Interviewer: The target is ribonuclease Z from Bacillota: MIIAACVDDAMGMAFNHRRQSRDVLLIRRLLQRAAGRTVWIHPDSAVLFEAQEAGSVRAAEDFLQQAGSGDICFVETAAFASWADEIEEIWLYRWNRAYPGDVFFPISLTQGWKLAEKTDFSGNSHACITEEIYKK

The starting nanobody, with residues numbered sequentially, is: QVQLQESGGGLVQPGGSLRLSCAASGSISSPYYSGWYRQVPGKERELVATILDNGNTVFADSARGRFTISRGNAKNTVYLQMNNLKPEDTAVYYCWSFEPGTSLTATWGQGTQVTVSS

In silico complex, binder last:
Amino acid sequence: MIIAACVDDAMGMAFNHRRQSRDVLLIRRLLQRAAGRTVWIHPDSAVLFEAQEAGSVRAAEDFLQQAGSGDICFVETAAFASWADEIEEIWLYRWNRAYPGDVFFPISLTQGWKLAEKTDFSGNSHACITEEIYKK
Amino acid sequence: QVQLQESGGGLVQPGGSLRLSCAASGSISSPYYSGWYRQVPGKERELVATILDNGNTVFADSARGRFTISRGNAKNTVYLQMNNLKPEDTAVYYCWSFEPGTSLTATWGQGTQVTVSS
Repeated sequence: MIIAACVDDAMGMAFNHRRQSRDVLLIRRLLQRAAGRTVWIHPDSAVLFEAQEAGSVRAAEDFLQQAGSGDICFVETAAFASWADEIEEIWLYRWNRAYPGDVFFPISLTQGWKLAEKTDFSGNSHACITEEIYKK
Repeated sequence: QVQLQESGGGLVQPGGSLRLSCAASGSISSPYYSGWYRQVPGKERELVATILDNGNTVFADSARGRFTISRGNAKNTVYLQMNNLKPEDTAVYYCWSFEPGTSLTATWGQGTQVTVSS
């Protein structure tokens, strides 16, 4: 599986059961990179994808269990560290802001991961969002 | 389970300094994240400073240039050095620590009060 996640400057993902931010252009960019591959989400994330043609997006409570090789899992608060051996790539989207956080990205990117791509783009909620692609 | 204990809070005059310490009990795997948040009554917790697993530091705009964050030699302790303190810095300061694993959530301390009073 490929893990896609949004993080703040402190590697935070959520606070008090709420996402730190949302951006429709970030989601569009993620879907463009997915190139028609299955994008798995938790049902709670479905609202983020409503503005897109989302035929490749599948929601399930157990989406990490259902995802296969090459599938993208967009993760907000789901525990995925126990699937570490199944992770092929990490697609990290950086808000370039410091937000409140009590949920954090659980994979150390300093151990066994290489930054393959780094691209800044303009979002609709943030002037600069950074996409980082990590590979083994 | 890691437990965190803050120390070093207290009352200080404007322009003064405090050093907060956070000691972890139990085993901490490396690499890990750690840092400090603060909370003013009636507001949500806000980031003050974080030290990442690669040693890079992150500061809120209100803290940048006045505060520094570091780890102790044993890496079981995190320090927040606060200089040129202002009344706006009055809050409960919480340390936190996160180890990569099956959980997405950090361990939090109970907090230490910092009061900057003229």

Designer: All structures and binding outcomes here are computed, and none is measured.

Interviewer: What does Leu104Glu, in the binder's CDR3, do in the first round?

Designer: Predicted binding is essentially unchanged, so the starting design remains the incumbent, our running best. Leucine rests against target Thr77, Ala78, Ala79, Val103 and Pro106, with a backbone hydrogen bond to target Phe104. Glutamate only grazes the region around Ala78. The contacts don't explain why that loss costs so little.

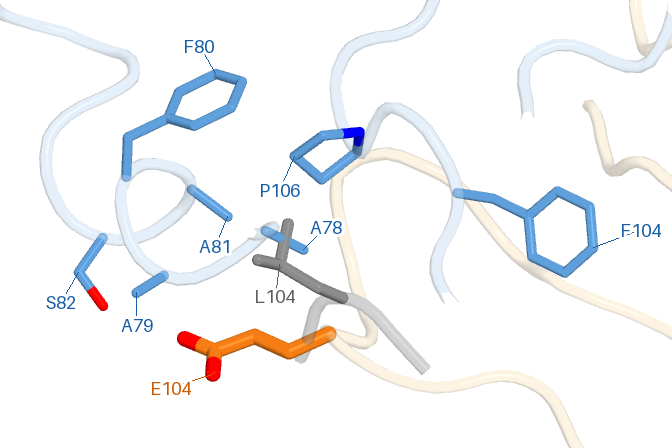
Binder Leu104Glu near target Ala78, Ala79 and Phe104, with the old side chain gray, the new one orange and target residues blue. Dashes in these pictures mark polar contacts in a single prediction; the text goes by what most predictions agree on, which may be fewer bonds.

Interviewer: What about Leu52Phe in CDR2?

Designer: It ranks higher and becomes the incumbent. Leucine contacts target Ala10, while phenylalanine also reaches Met11, plausibly covering that nonpolar patch more fully. Binder Asp53 and Asn54 gain contacts with target Thr110, although binder Pro31 loses target Gln111 and binder Tyr37 loses target Gly101.

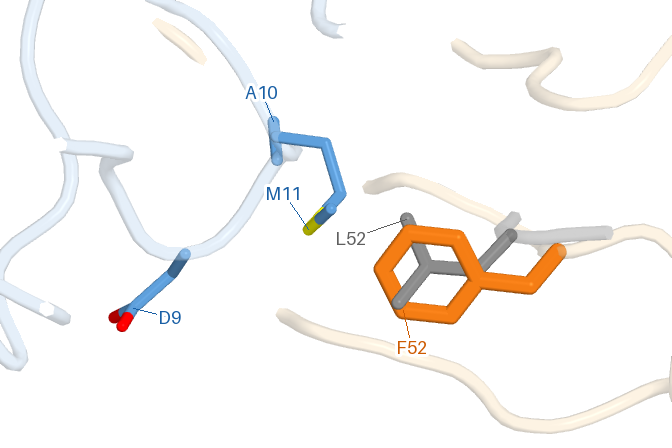
Binder Leu52Phe beside target Asp9, Ala10 and Met11.

Interviewer: How does Tyr33Val in CDR1 fare?

Designer: It scores below the incumbent. Tyrosine lies against target Met11, Phe104 and Phe105 and hydrogen-bonds to the Phe105 backbone. Valine, short and lacking a hydroxyl, only brushes target Ala10 and probably cannot span the gap.

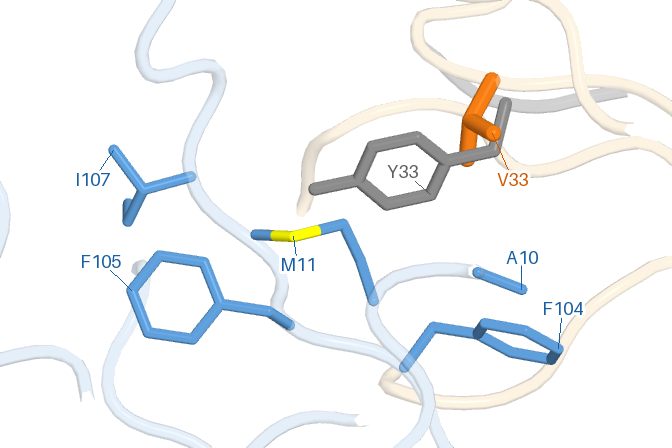
Binder Tyr33Val with target Ala10, Met11, Phe104 and Phe105.

Interviewer: And Leu104Glu, now that the binder carries Phe52?

Designer: The predicted effect is negative, so leucine stays. Its contacts with target Thr77, Ala79, Val103 and Pro106 and its backbone bond to Phe104 give way to glancing touches. Binder Pro100 gains target Pro106 and binder Trp108 gains target Asp102, apparently without making up the difference.

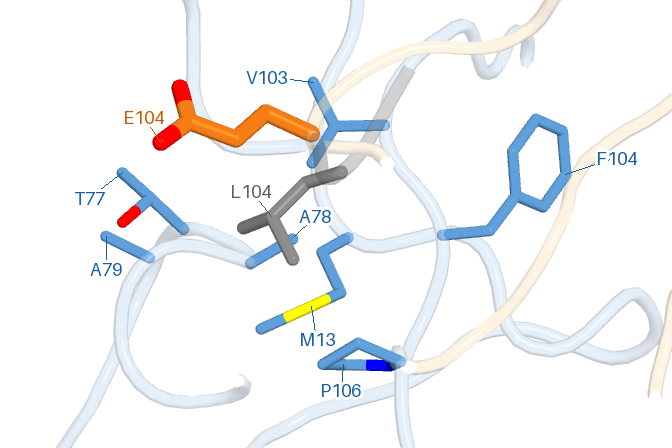
Binder Leu104Glu near target Thr77, Ala79, Val103 and Pro106.

Interviewer: What happens with Pro100Leu in the binder's CDR3?

Designer: Predicted binding is improved, and the substitution joins Phe52 in the incumbent. Proline has no consistent target contact in this background, whereas leucine meets target Pro106 and Ser108. Its longer nonpolar side chain may simply reach that loop more easily. Binder Trp108 also picks up target Asp102.

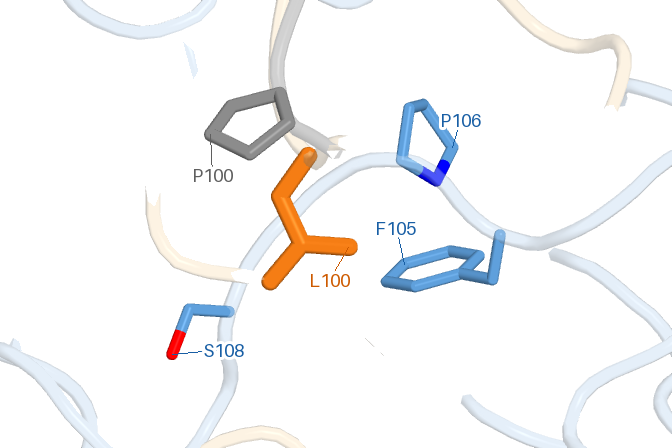
Binder Pro100Leu beside target Phe105, Pro106 and Ser108.

Interviewer: Back in CDR2, what does Phe52Arg do?

Designer: It ranks far lower. Arginine keeps target Met11 and hydrogen-bonds to the Asp9 backbone, but gives up Ala10 and brings a positive charge close to target Arg94. Repulsion and poorer nonpolar coverage are both plausible costs. Binder Trp108 also loses target Asp102.

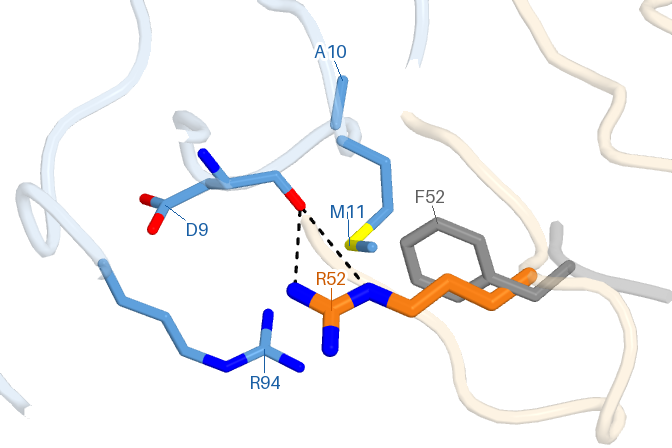
Binder Phe52Arg with target Asp9, Ala10, Met11 and Arg94.

Interviewer: And its neighbour, with Asp53Thr?

Designer: Predicted binding is sharply reduced. Aspartate hydrogen-bonds to target Ser108 and Thr110, polar residues well suited to a carboxylate. Threonine hardly reaches either, and binder Asn54 loses its contact with Thr110. Polarity alone seems insufficient here.

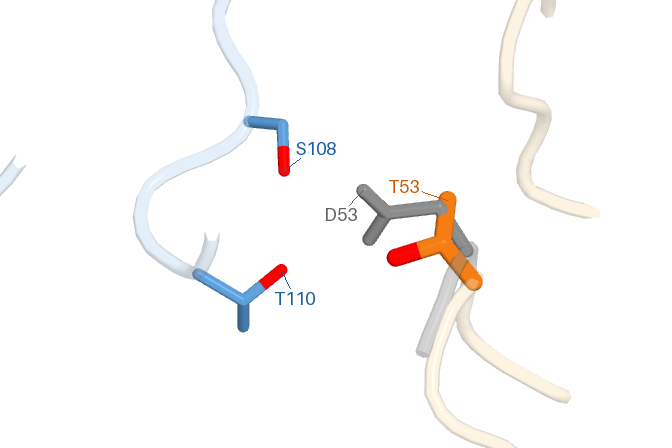
Binder Asp53Thr beside target Ser108 and Thr110.

Interviewer: How does Tyr33Arg compare with the incumbent?

Designer: It scores below it. Both side chains contact target Met11, and arginine adds hydrogen bonds to the backbone of target Phe105 and Ile107. The contacts alone don't explain the drop, though partly burying a charge may cost more than those bonds return.

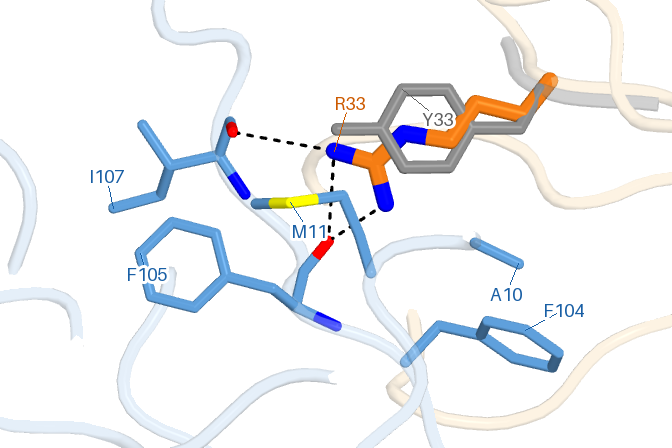
Binder Tyr33Arg with target Met11, Phe105 and Ile107.

Interviewer: What comes of Asp53His?

Designer: The predicted effect is strongly negative. Histidine finds no lasting partner, so the bonds to target Ser108 and Thr110 disappear. Binder Asn54 loses Thr110 too, and binder Gly101 loses its backbone bond to target Pro106. Gains at binder Tyr32, Tyr33 and Leu100 don't appear to compensate. As with threonine, this suggests the site favors a compact carboxylate.

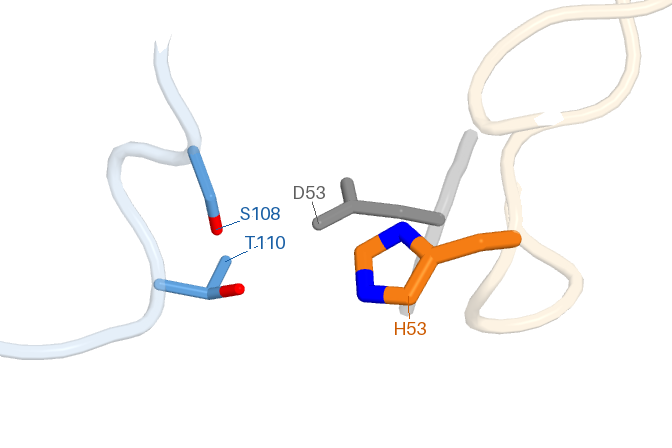
Binder Asp53His beside target Ser108 and Thr110.

Interviewer: What about Phe52Val?

Designer: That design ranks far lower. Valine retains target Met11 but loses Ala10, while binder Tyr33 gains a bond to the target Phe105 backbone. In these comparisons, leucine, arginine and valine each cover only part of the Ala10 and Met11 patch, which may be why the broad phenyl ring outranks them.

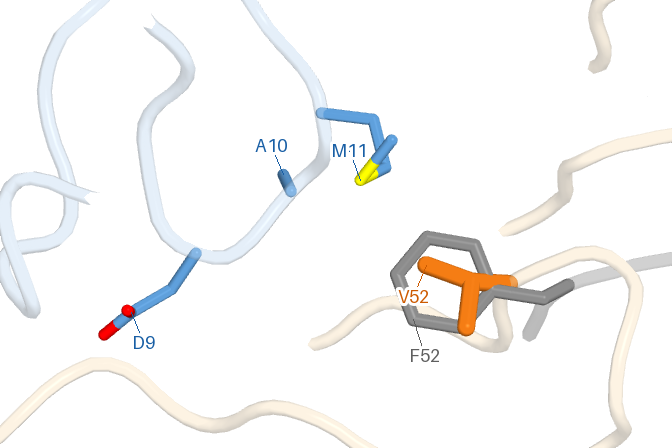
Binder Phe52Val with target Asp9, Ala10 and Met11.

Interviewer: What does Leu104Glu do in a binder carrying both Phe52 and Leu100?

Designer: It scores far above the incumbent and takes its place. Glutamate only skims target Ala78 and Val103, again giving up leucine's nonpolar contacts and backbone bond to target Phe104. Elsewhere, binder Tyr33 gains a bond to the target Phe105 backbone and binder Phe98 reaches target Val103, while binder Ala106 loses target Phe104.

These contacts don't readily explain so large a gain. Perhaps CDR3 settles differently once it contains Leu100, since this same substitution is neutral or negative in the earlier backgrounds.

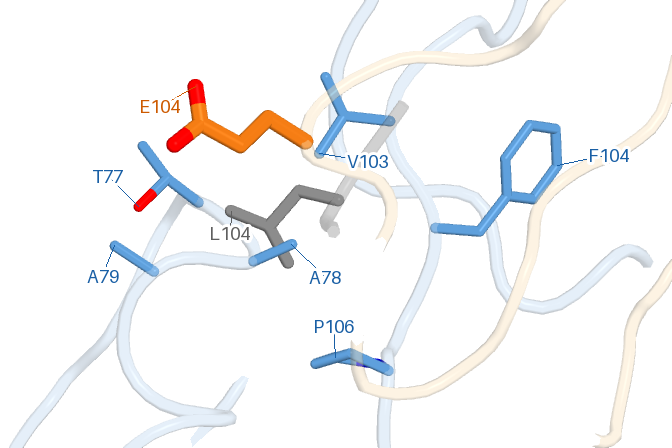
Binder Leu104Glu near target Ala78, Val103, Phe104 and Pro106.

Interviewer: How does Leu100Phe fare in that loop?

Designer: Predicted binding is greatly reduced. Phenylalanine keeps leucine's contacts with target Pro106 and Ser108 and adds Ile107, so lost contact is not the explanation. The rigid, bulky ring may fit less comfortably than leucine.

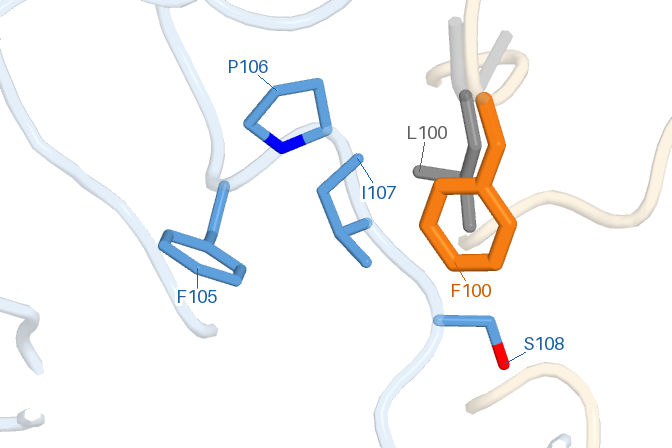
Binder Leu100Phe beside target Pro106, Ile107 and Ser108.

Interviewer: And Thr105Glu, also in CDR3?

Designer: It ranks about level, and the incumbent stays. Threonine makes only faint contact with target Asp102 and Val103. Glutamate does likewise and also brushes target His17. Neither seems engaged enough for its chemistry to matter much.

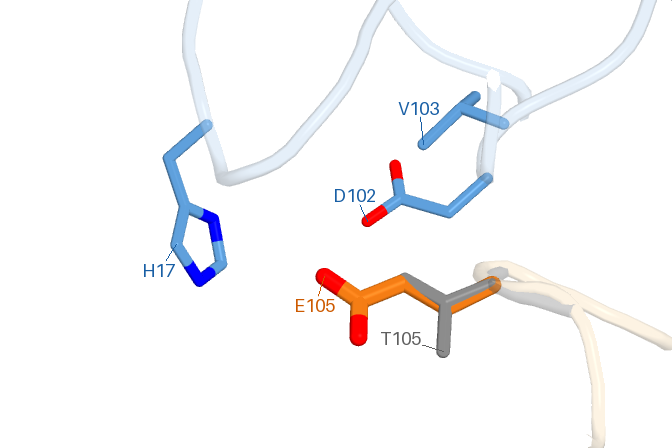
Binder Thr105Glu with target His17, Asp102 and Val103.

Interviewer: What is the effect of Glu104Pro?

Designer: The predicted effect is negative. Both residues merely graze target Ala78 and Val103, but with proline, binder Tyr33 loses its bond to target Phe105 and binder Phe98 loses Val103. Those are the contacts that arrive with glutamate, so this position may act indirectly, through the shape of the loop.

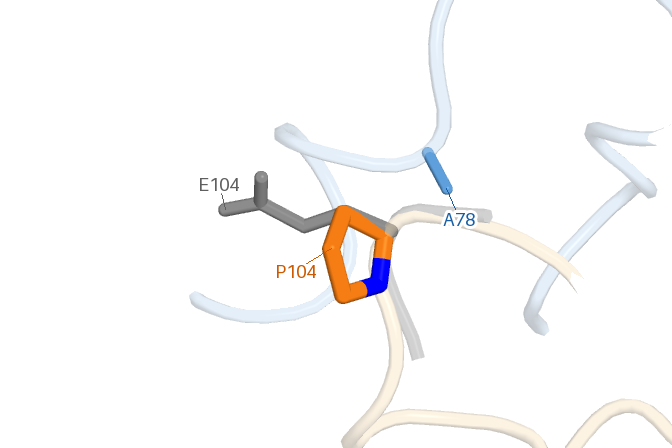
Binder Glu104Pro near target Ala78.

Interviewer: What about Gly101Gln in the binder's CDR3?

Designer: Predicted binding is about the same, and glycine is kept. The backbone hydrogen bond to target Pro106 survives, as suits an interaction that needs no side chain. Binder Tyr33 loses its bond to target Phe105 without evident cost, which cautions against giving that bond much credit by itself.

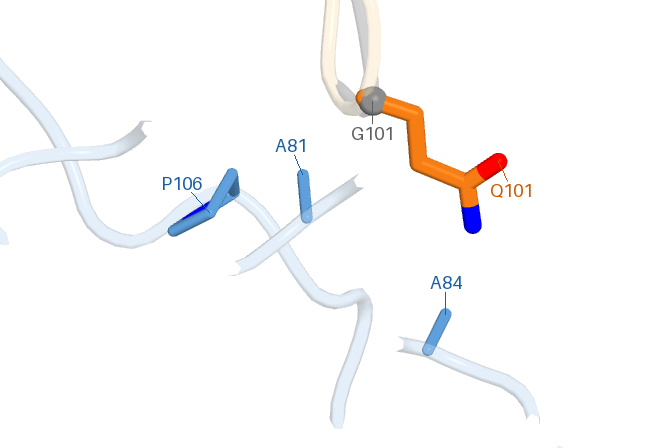
Binder Gly101Gln with target Ala81, Ala84 and Pro106.

Interviewer: How does Tyr33Arg fare with Glu104 in the binder?

Designer: It scores far below the incumbent. Arginine contacts target Met11 and bonds to the Phe105 and Ile107 backbone, but lacks tyrosine's contact with target Phe104. Taken with the earlier valine and arginine rounds, this suggests that a large, neutral aromatic suits this hydrophobic spot.

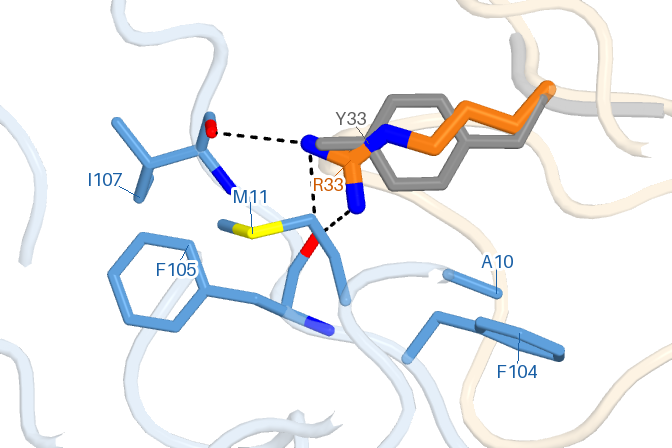
Binder Tyr33Arg among target Met11, Phe104, Phe105 and Ile107.

Interviewer: And Gly101Ser in the binder?

Designer: The predicted effect is neutral, leaving the incumbent in place. Serine preserves the backbone bond to target Pro106, as glutamine does. The main chain seems to do the work here.

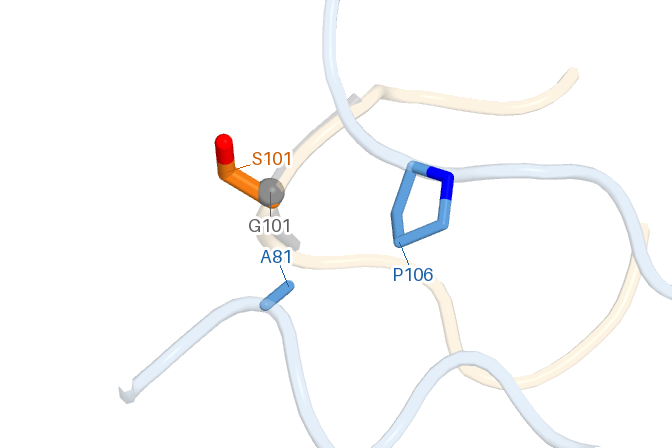
Binder Gly101Ser near target Ala81 and Pro106.

Interviewer: What does Ala106His in CDR3 do?

Designer: It ranks far lower. Alanine sits against target Asp102, and their backbones share a hydrogen bond. With histidine, the complex cannot be modelled reliably, so its contacts are unknown. The ring may be too large for such a close approach.

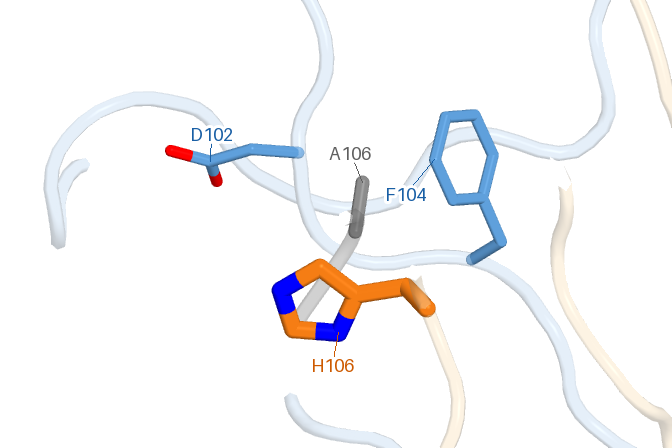
Binder Ala106His with target Asp102 and Phe104.

Interviewer: Which design comes out on top overall?

Designer: The one combining Leu52Phe, Pro100Leu and Leu104Glu. It ranks far higher than the start, and its interface is predicted with confidence.

Its sequence is: QVQLQESGGGLVQPGGSLRLSCAASGSISSPYYSGWYRQVPGKERELVATIFDNGNTVFADSARGRFTISRGNAKNTVYLQMNNLKPEDTAVYYCWSFELGTSETATWGQGTQVTVSS

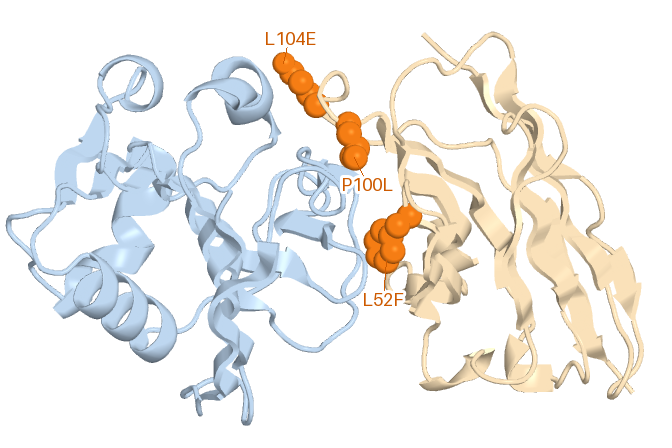
The whole final complex, with the target pale blue, the binder pale orange and the side chains from Leu52Phe, Pro100Leu and Leu104Glu as orange spheres.

Interviewer: What does this target want from a binder?

Designer: The predictions favor nonpolar coverage of target Ala10, Met11, Phe104 and Pro106, with well-placed hydrogen bonds alongside. On the binder, that means phenylalanine at 52 spanning Ala10 and Met11, tyrosine at 33 against Met11 and Phe104, and leucine at 100 against Pro106. They also favor aspartate at binder position 53, bonding to target Ser108, and a small alanine at 106, where the backbone pairs with target Asp102. Binder Tyr37, Trp96 and Phe98 also meet target Phe104, though no round tests them.

Binder positions 101 and 105 tolerate the polar substitutions tried. Glutamate is favored at 104 only once both Phe52 and Leu100 are present, so a substitution can be worth revisiting after its neighbours change. The predictions argue against arginine or valine at binder positions 33 and 52, threonine or histidine at 53, phenylalanine at 100, proline at 104 and histidine at 106. Extra contacts alone do not ensure better predicted binding.